Shaping a minibinder for a Burkholderiaceae receiver domain

The target is a response regulator receiver domain-containing protein from Burkholderiaceae. The site spans helices, a strand and adjoining loops, mixing hydrophobic and charged side chains.

Target: MDPFAPAPKVTVWRMPRPASLQNHLLMIADDDQLACQSAAQVLRLAGFEVLTAYSGQEALRLARAAQPAVAILDLSMRIGNGWDTATTLRDEAQEMLLIAHTGFSTHSEWQRAESCGFDAYFVKPCDHDRLIGLIREFLGSCPRANSD

Starting binder, 67 residues: SSVEEIDIDHVVPPGYDPEAEARMEAEILRRAGRRDPNVEATVEIPGMYRDEDGNTVVEMRVRKRRR

Predicted complex (target, then binder):
Amino acid sequence: MDPFAPAPKVTVWRMPRPASLQNHLLMIADDDQLACQSAAQVLRLAGFEVLTAYSGQEALRLARAAQPAVAILDLSMRIGNGWDTATTLRDEAQEMLLIAHTGFSTHSEWQRAESCGFDAYFVKPCDHDRLIGLIREFLGSCPRANSD
Amino acid sequence: SSVEEIDIDHVVPPGYDPEAEARMEAEILRRAGRRDPNVEATVEIPGMYRDEDGNTVVEMRVRKRRR
Repeated sequence: MDPFAPAPKVTVWRMPRPASLQNHLLMIADDDQLACQSAAQVLRLAGFEVLTAYSGQEALRLARAAQPAVAILDLSMRIGNGWDTATTLRDEAQEMLLIAHTGFSTHSEWQRAESCGFDAYFVKPCDHDRLIGLIREFLGSCPRANSD
Repeated sequence: SSVEEIDIDHVVPPGYDPEAEARMEAEILRRAGRRDPNVEATVEIPGMYRDEDGNTVVEMRVRKRRR
């Protein structure tokens, strides 16, 4: 496969099982501070609690402190290699939903993200409805239509 | 006794209210720490400062102690 061919805009490779049905905390890690805050506000308006991190090291410290159920990580973070951060997050939190959200769209970057243990891959600009839908499916907040 | 202590620098960009952002993040961290009833968790805010880019950096300390 051509390593420079475009990756799909949205990929979901797997859906882990959440460790706790009561943990609905999200974390967003992106060194573009305004983009990070803007994305966090979209998710907060959707009803989620959201922590923000602006470096890989901050993301790791927050994950250890708060054990978020979902982490959304920008792979292009300049401080604290996003790939190393992702590998460490996966290693330390096997049941967390780990989502890449990145401006890079090549097939080789997409393949690497799967190998690092990402569950899903979203190419910027973000399809917020699909992202929110994925998170809700993971957290088991499938409301009235699934009332058993 | 085993105590886990985690230092977090919460960066608040220009245009956002640092006290409101810090209060929100601290409350989220406290709630997360209370998720396990066998763990006591506290969040302190020792200080804050302005960095070179004009952000306010809020220093936070999370302490977790297993009962």

All structures and binding effects here come from computed models of the complex, not from measurements. Each variant is built from, and compared with, the best design so far, called the reference. Changed residues belong to the binder, and the partners they touch belong to the target.

1. What follows from Asp7 to Pro, Arg35 to Met and Lys64 to Pro? Asp7's backbone hydrogen-bonds to Arg61, Arg35 to Asn23 and the Ala66 and Gln67 backbone, and Lys64 to the Arg64 and Ala65 backbone. Prediction: the effect is strongly negative. No reliable placement emerges. Prolines may distort the binder's strands, and methionine lacks arginine's hydrogen-bond donors.

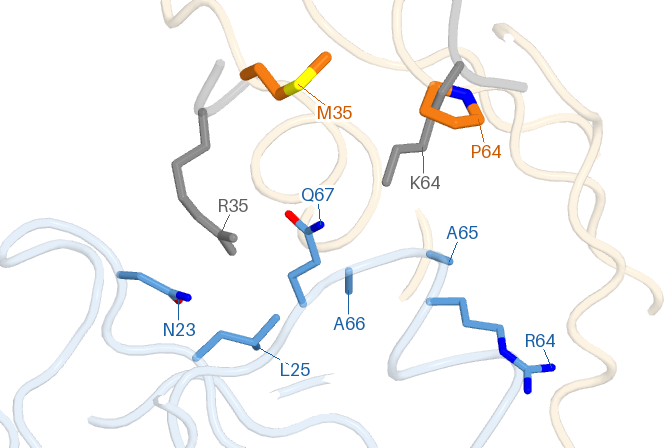
Arg35 to Met and Lys64 to Pro, overlaid on the reference pose near target Asn23 and Arg64 to Gln67, with old side chains gray, new ones orange and target residues blue. Only one of the repeated predictions is pictured each time, with dashes for its possible hydrogen bonds; some don't hold up in repeat predictions, and the text doesn't count them.

2. How do Ile8 to Val and Arg35 to Leu fare? Ile8 rests on Leu62, and Arg35 hydrogen-bonds to target loops. Prediction: a large negative effect. The binding position becomes uncertain, perhaps because valine has less reach and leucine cannot replace those bonds.

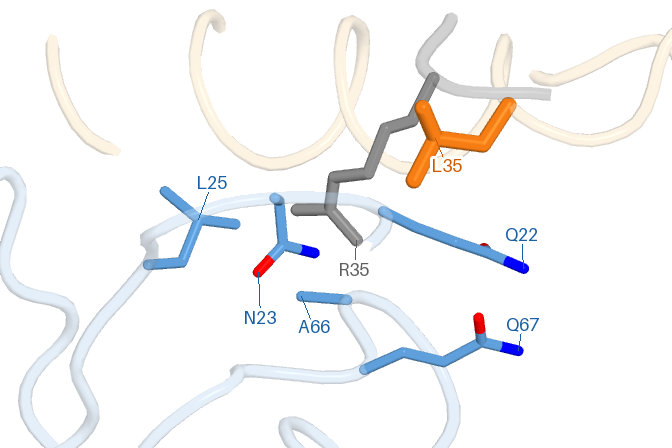
Arg35 to Leu near target Asn23, Ala66 and Gln67.

3. What about Pro13 to Asp with Glu21 to Ala? Pro13 lies against Gln33 and Gln37, while Glu21 grazes Gln37. Prediction: sharply negative. The model finds no convincing complex. Losing proline's ring may loosen the binder loop and its packing.

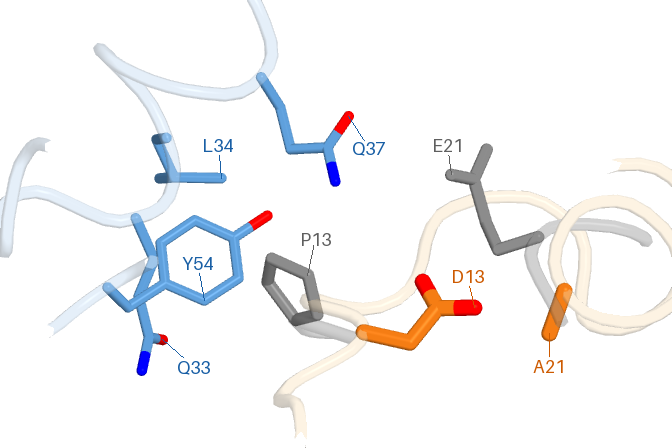
Pro13 to Asp and Glu21 to Ala, overlaid on the reference pose near target Gln33 and Gln37.

4. What do Asp7 to Arg, Tyr16 to Ile and Glu25 to Arg do? Asp7 bonds to Arg61 through its backbone, Tyr16 touches Gln37, and Glu25 touches Leu51. Prediction: the effect is positive, and this variant becomes the reference. Arg7 only brushes Arg61, and Ile16 still meets Gln37. Arg25 retains Leu51, hydrogen-bonds to Thr52's side chain and backbone, and forms a salt bridge with Glu58. Reversing the charge near that acid plausibly helps, though no change is tested alone.

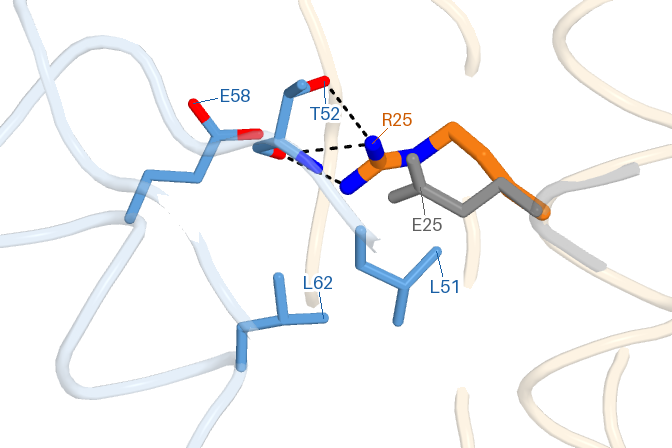
Glu25 to Arg near target Leu51, Thr52 and Glu58.

5. How does the binder respond to Asp9 to Glu and His10 to Phe? Asp9 skims Glu58, while His10 hydrogen-bonds to it and lies against Thr52 and Tyr54. Prediction: the effect is negative and large. No dependable pose results. Phenylalanine offers a ring but no hydrogen bond, and the longer acid may be repelled by Glu58.

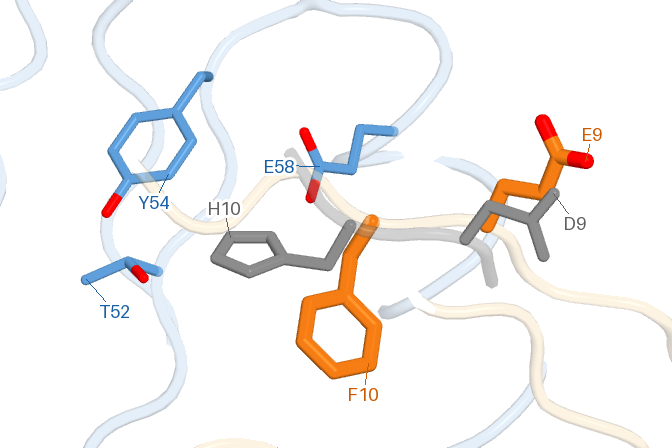
His10 to Phe and Asp9 to Glu near target Tyr54 and Glu58.

6. What comes of Glu21 to Lys and Met24 to Tyr? Glu21 lightly touches Gln37 and Thr52, and Met24 leans on Arg44. Prediction: strongly negative. Lys21 hydrogen-bonds to Gln37 but sits near the like-charged Arg44. Tyr24 keeps Arg44 and bonds to Val50's backbone. Repulsion, and lost hydrogen bonds from binder His10 to Glu58 and binder Arg25 to Thr52, may outweigh these additions.

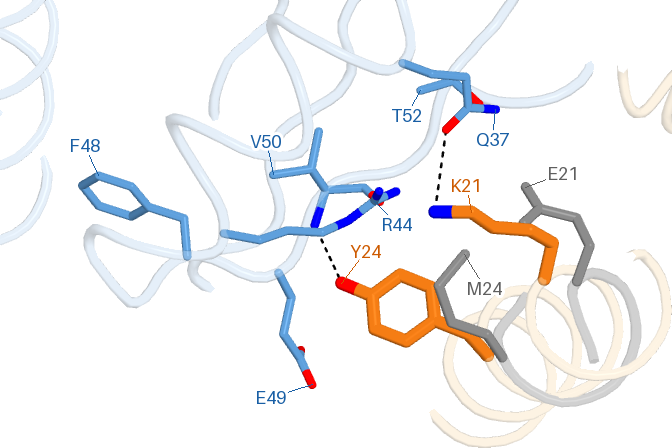
Met24 to Tyr and Glu21 to Lys near target Gln37, Arg44 and Val50.

7. What happens with Ile6 to Val and Arg25 to Tyr? Ile6 covers Arg61, Arg64 and Ala65, and Arg25 engages Leu51, Thr52 and Glu58. Prediction: a negative effect. Val6 reaches only Arg61. Tyr25 preserves the Leu51 and Thr52 contacts but cannot form the salt bridge. Either loss could be responsible.

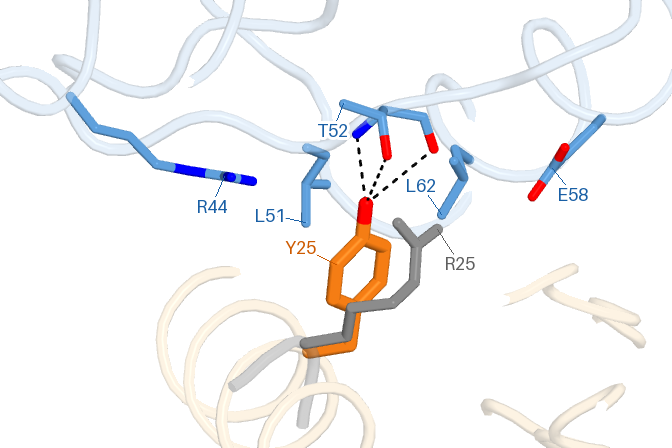
Arg25 to Tyr near target Leu51, Thr52 and Glu58.

8. What is the effect of Ile6 to Asp, Pro13 to His and Arg35 to Ser? Ile6 covers Arg61, Arg64 and Ala65, and Pro13 meets Gln33 and Tyr54. In this reference, Arg35 touches Gln22, Asn23 and Asn146 and pairs with Asp148, close to Arg144. Prediction: heavily negative. The binder is not reliably docked, possibly because both nonpolar packing and arginine's reach are removed.

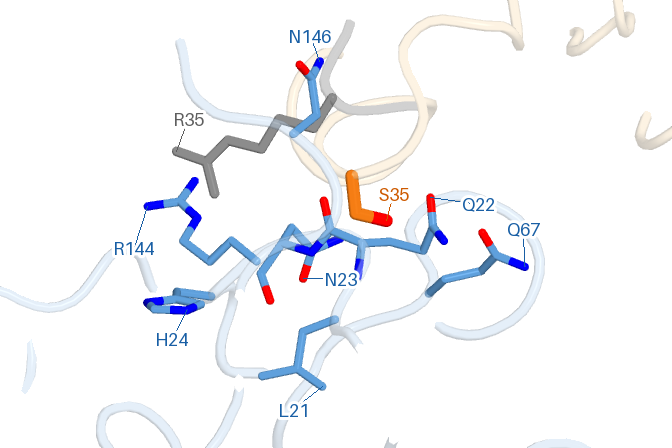
Arg35 to Ser, overlaid on the reference pose near target Gln22, Asn23 and Asn146.

9. How do Ile28 to Phe, Arg35 to Val and Pro37 to Ala work together? Ile28 sits on Leu25 and Leu51, Arg35 pairs with Asp148, and Pro37 touches Asn146. Prediction: the negative effect is large. Placement is uncertain. Phenylalanine may crowd the leucines, and valine cannot make arginine's polar contacts.

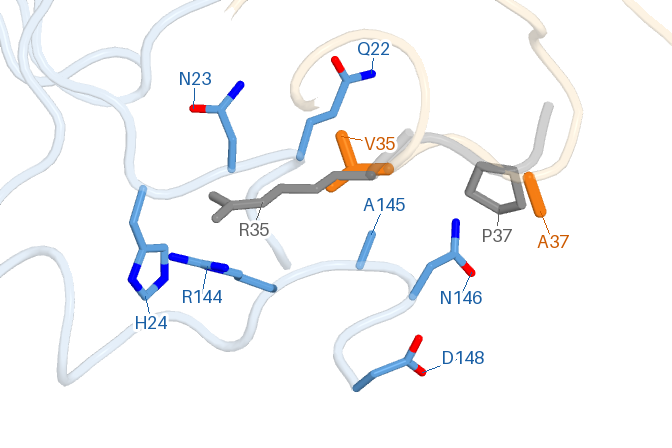
Arg35 to Val and Pro37 to Ala near target Asn23, Asn146 and Asp148.

10. What results from Arg7 to Lys, His10 to Asn and Arg34 to Lys? The arginines graze Arg61 and Asn146 respectively, while His10 engages Thr52, Tyr54 and Glu58. Prediction: markedly negative. Lys7 still grazes Arg61, Lys34 has no lasting partner, and Asn10 hardly reaches Tyr54 or Glu58. Together with variant 5, this suggests that position 10 needs both a ring and a hydrogen-bonding group.

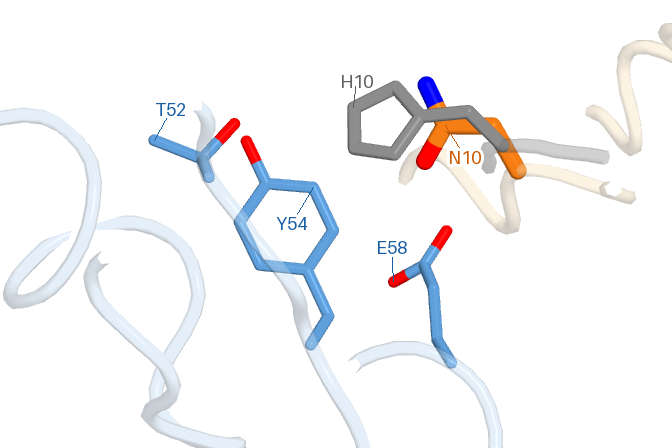
His10 to Asn near target Thr52, Tyr54 and Glu58.

11. What do Ala32 to His and Arg35 to Asn bring? Ala32 brushes Asn23, Leu25 and Ala66, and Arg35 reaches from Asn23 to Asp148. Prediction: a strongly negative effect. His32 presses against Asn23 and Leu25 and hydrogen-bonds to Glu49, while Asn35 bonds to Gln67. Binder Arg25 loses a Thr52 hydrogen bond, so the added bulk may displace the binder's helix.

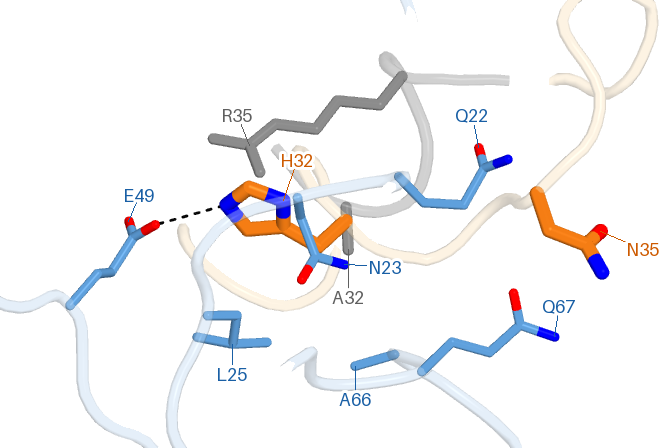
Arg35 to Asn and Ala32 to His near target Asn23, Glu49 and Gln67, with the old binder overlaid on the new pose.

12. How about Ile28 to Val and Lys64 to Asn? Ile28 spans Leu25 and Leu51, and Lys64 bonds to the backbone of Arg64 and Ala65. Prediction: the effect is negative. Val28 retains only Leu51, and Asn64 only the Ala65 bond. Both replacements appear too short.

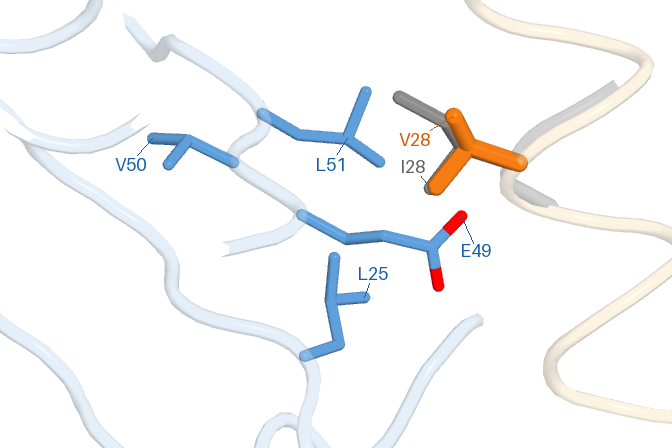
Ile28 to Val near target Leu25 and Leu51.

13. What follows from Met24 to Glu and Thr42 to Glu? Met24 leans on Arg44, and Thr42 has no regular partner. Prediction: a positive effect, making this variant the reference. Neither glutamate holds a persistent contact, so the cause is unclear. Elsewhere, binder Ile28 gains Glu49, and binder Arg35 leaves Arg144 and Asp148 to bond again with Asn23 and Ala66's backbone.

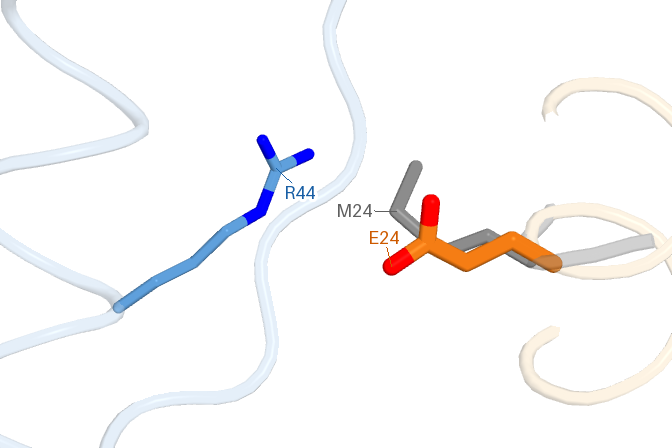
Met24 to Glu near target Arg44.

14. How do His10 to Val and Arg35 to Trp compare? His10 lies on Tyr54 and bonds to Glu58, while Arg35 bonds to Asn23, Ala66 and Gln67. Prediction: negative by a wide margin. Val10 scarcely touches Glu58, and Trp35 lies against Gln22, Asn23 and Leu25. Its bulk apparently cannot compensate for the missing hydrogen bonds.

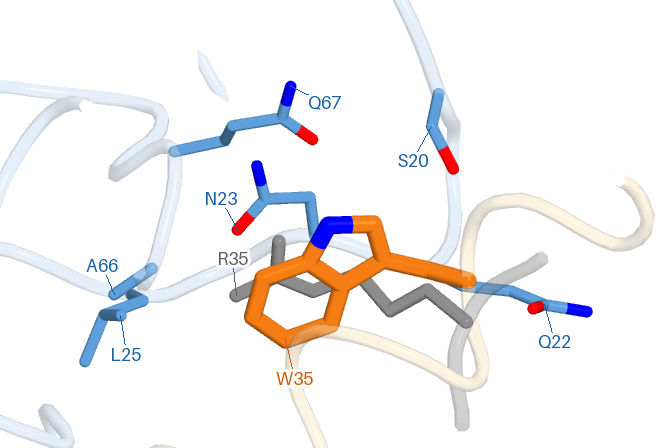
Arg35 to Trp near target Gln22, Asn23 and Leu25.

15. What is the result of Ile8 to Met, Ala32 to Gly and Arg35 to Ile? Ile8 touches Leu62, Ala32 touches Ala66, and Arg35 bonds to the target loops. Prediction: the effect is strongly negative. Met8 spreads over Arg61, Leu62 and Ala65, but Gly32 barely reaches Ala66, and Ile35 meets Gln22 and Gln67 without hydrogen bonds. Those lost bonds may matter, and glycine may also weaken the helix.

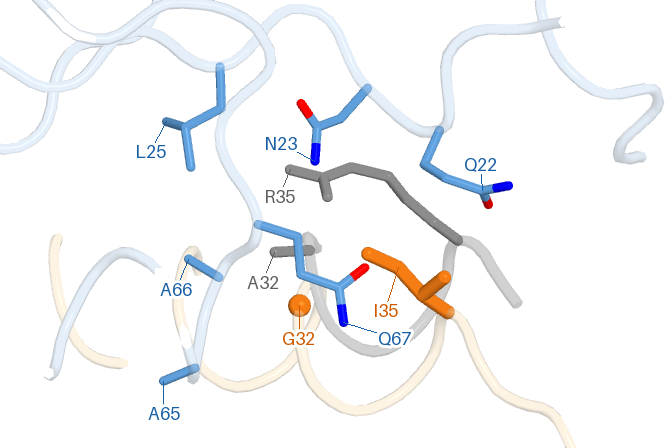
Arg35 to Ile and Ala32 to Gly near target Gln22, Ala66 and Gln67.

16. What happens with Asp9 to Asn and Met60 to Leu? Asp9 skims Glu58, and Met60 has no consistent target partner. Prediction: positive, so this variant becomes the reference. The new residues add no contacts, and binder Pro13 loses Gln33. Removing a negative charge near Glu58 could help, but the contacts do not explain the gain.

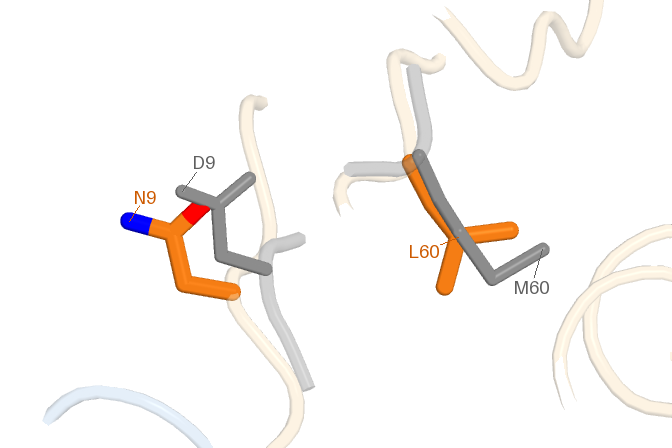
Asp9 to Asn and Met60 to Leu, with no target residue close enough to draw.

Variant 16 is the best overall, carrying the changes of variants 4, 13 and 16. Its interface is confidently modelled, and its predicted binding is far better than the starting design's.

Final binder: SSVEEIRINHVVPPGIDPEAEARERAEILRRAGRRDPNVEAEVEIPGMYRDEDGNTVVELRVRKRRR

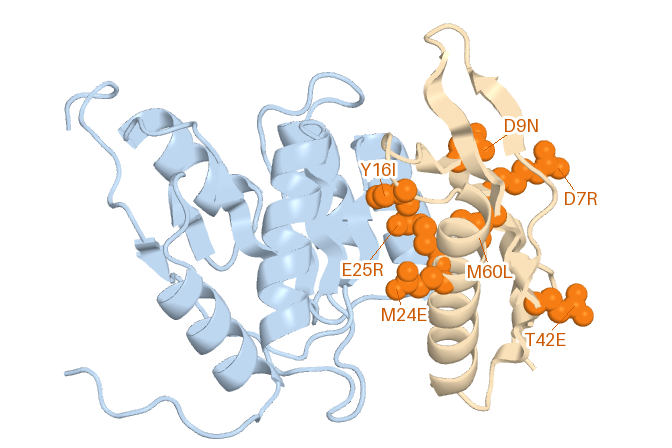
The final complex, with the target pale blue, the binder pale orange and side chains that differ from the start as orange spheres.

Since changes always come in groups, single-position preferences remain inferences. The predictions favor isoleucine-sized hydrophobic side chains at binder positions 6 and 8, against target Arg61, Leu62 and Ala65, and at 28, against target Leu25 and Leu51. Around target Thr52, Tyr54 and Glu58, they favor the binder's polar His10 ring and positively charged Arg25. Binder Arg35 and Lys64 supply long hydrogen-bond donors for the backbone from target Arg64 to Gln67. Binder Pro13 and the small Ala32 complete the packing, while binder Arg31, never varied, pairs with target Glu49.

Above all, the predictions argue against replacing binder Arg35 or His10, since every variant that does so fares far worse. They also discourage shortening the isoleucines, putting proline in the contacting strands, and bringing like charges near target Arg44 or Glu58.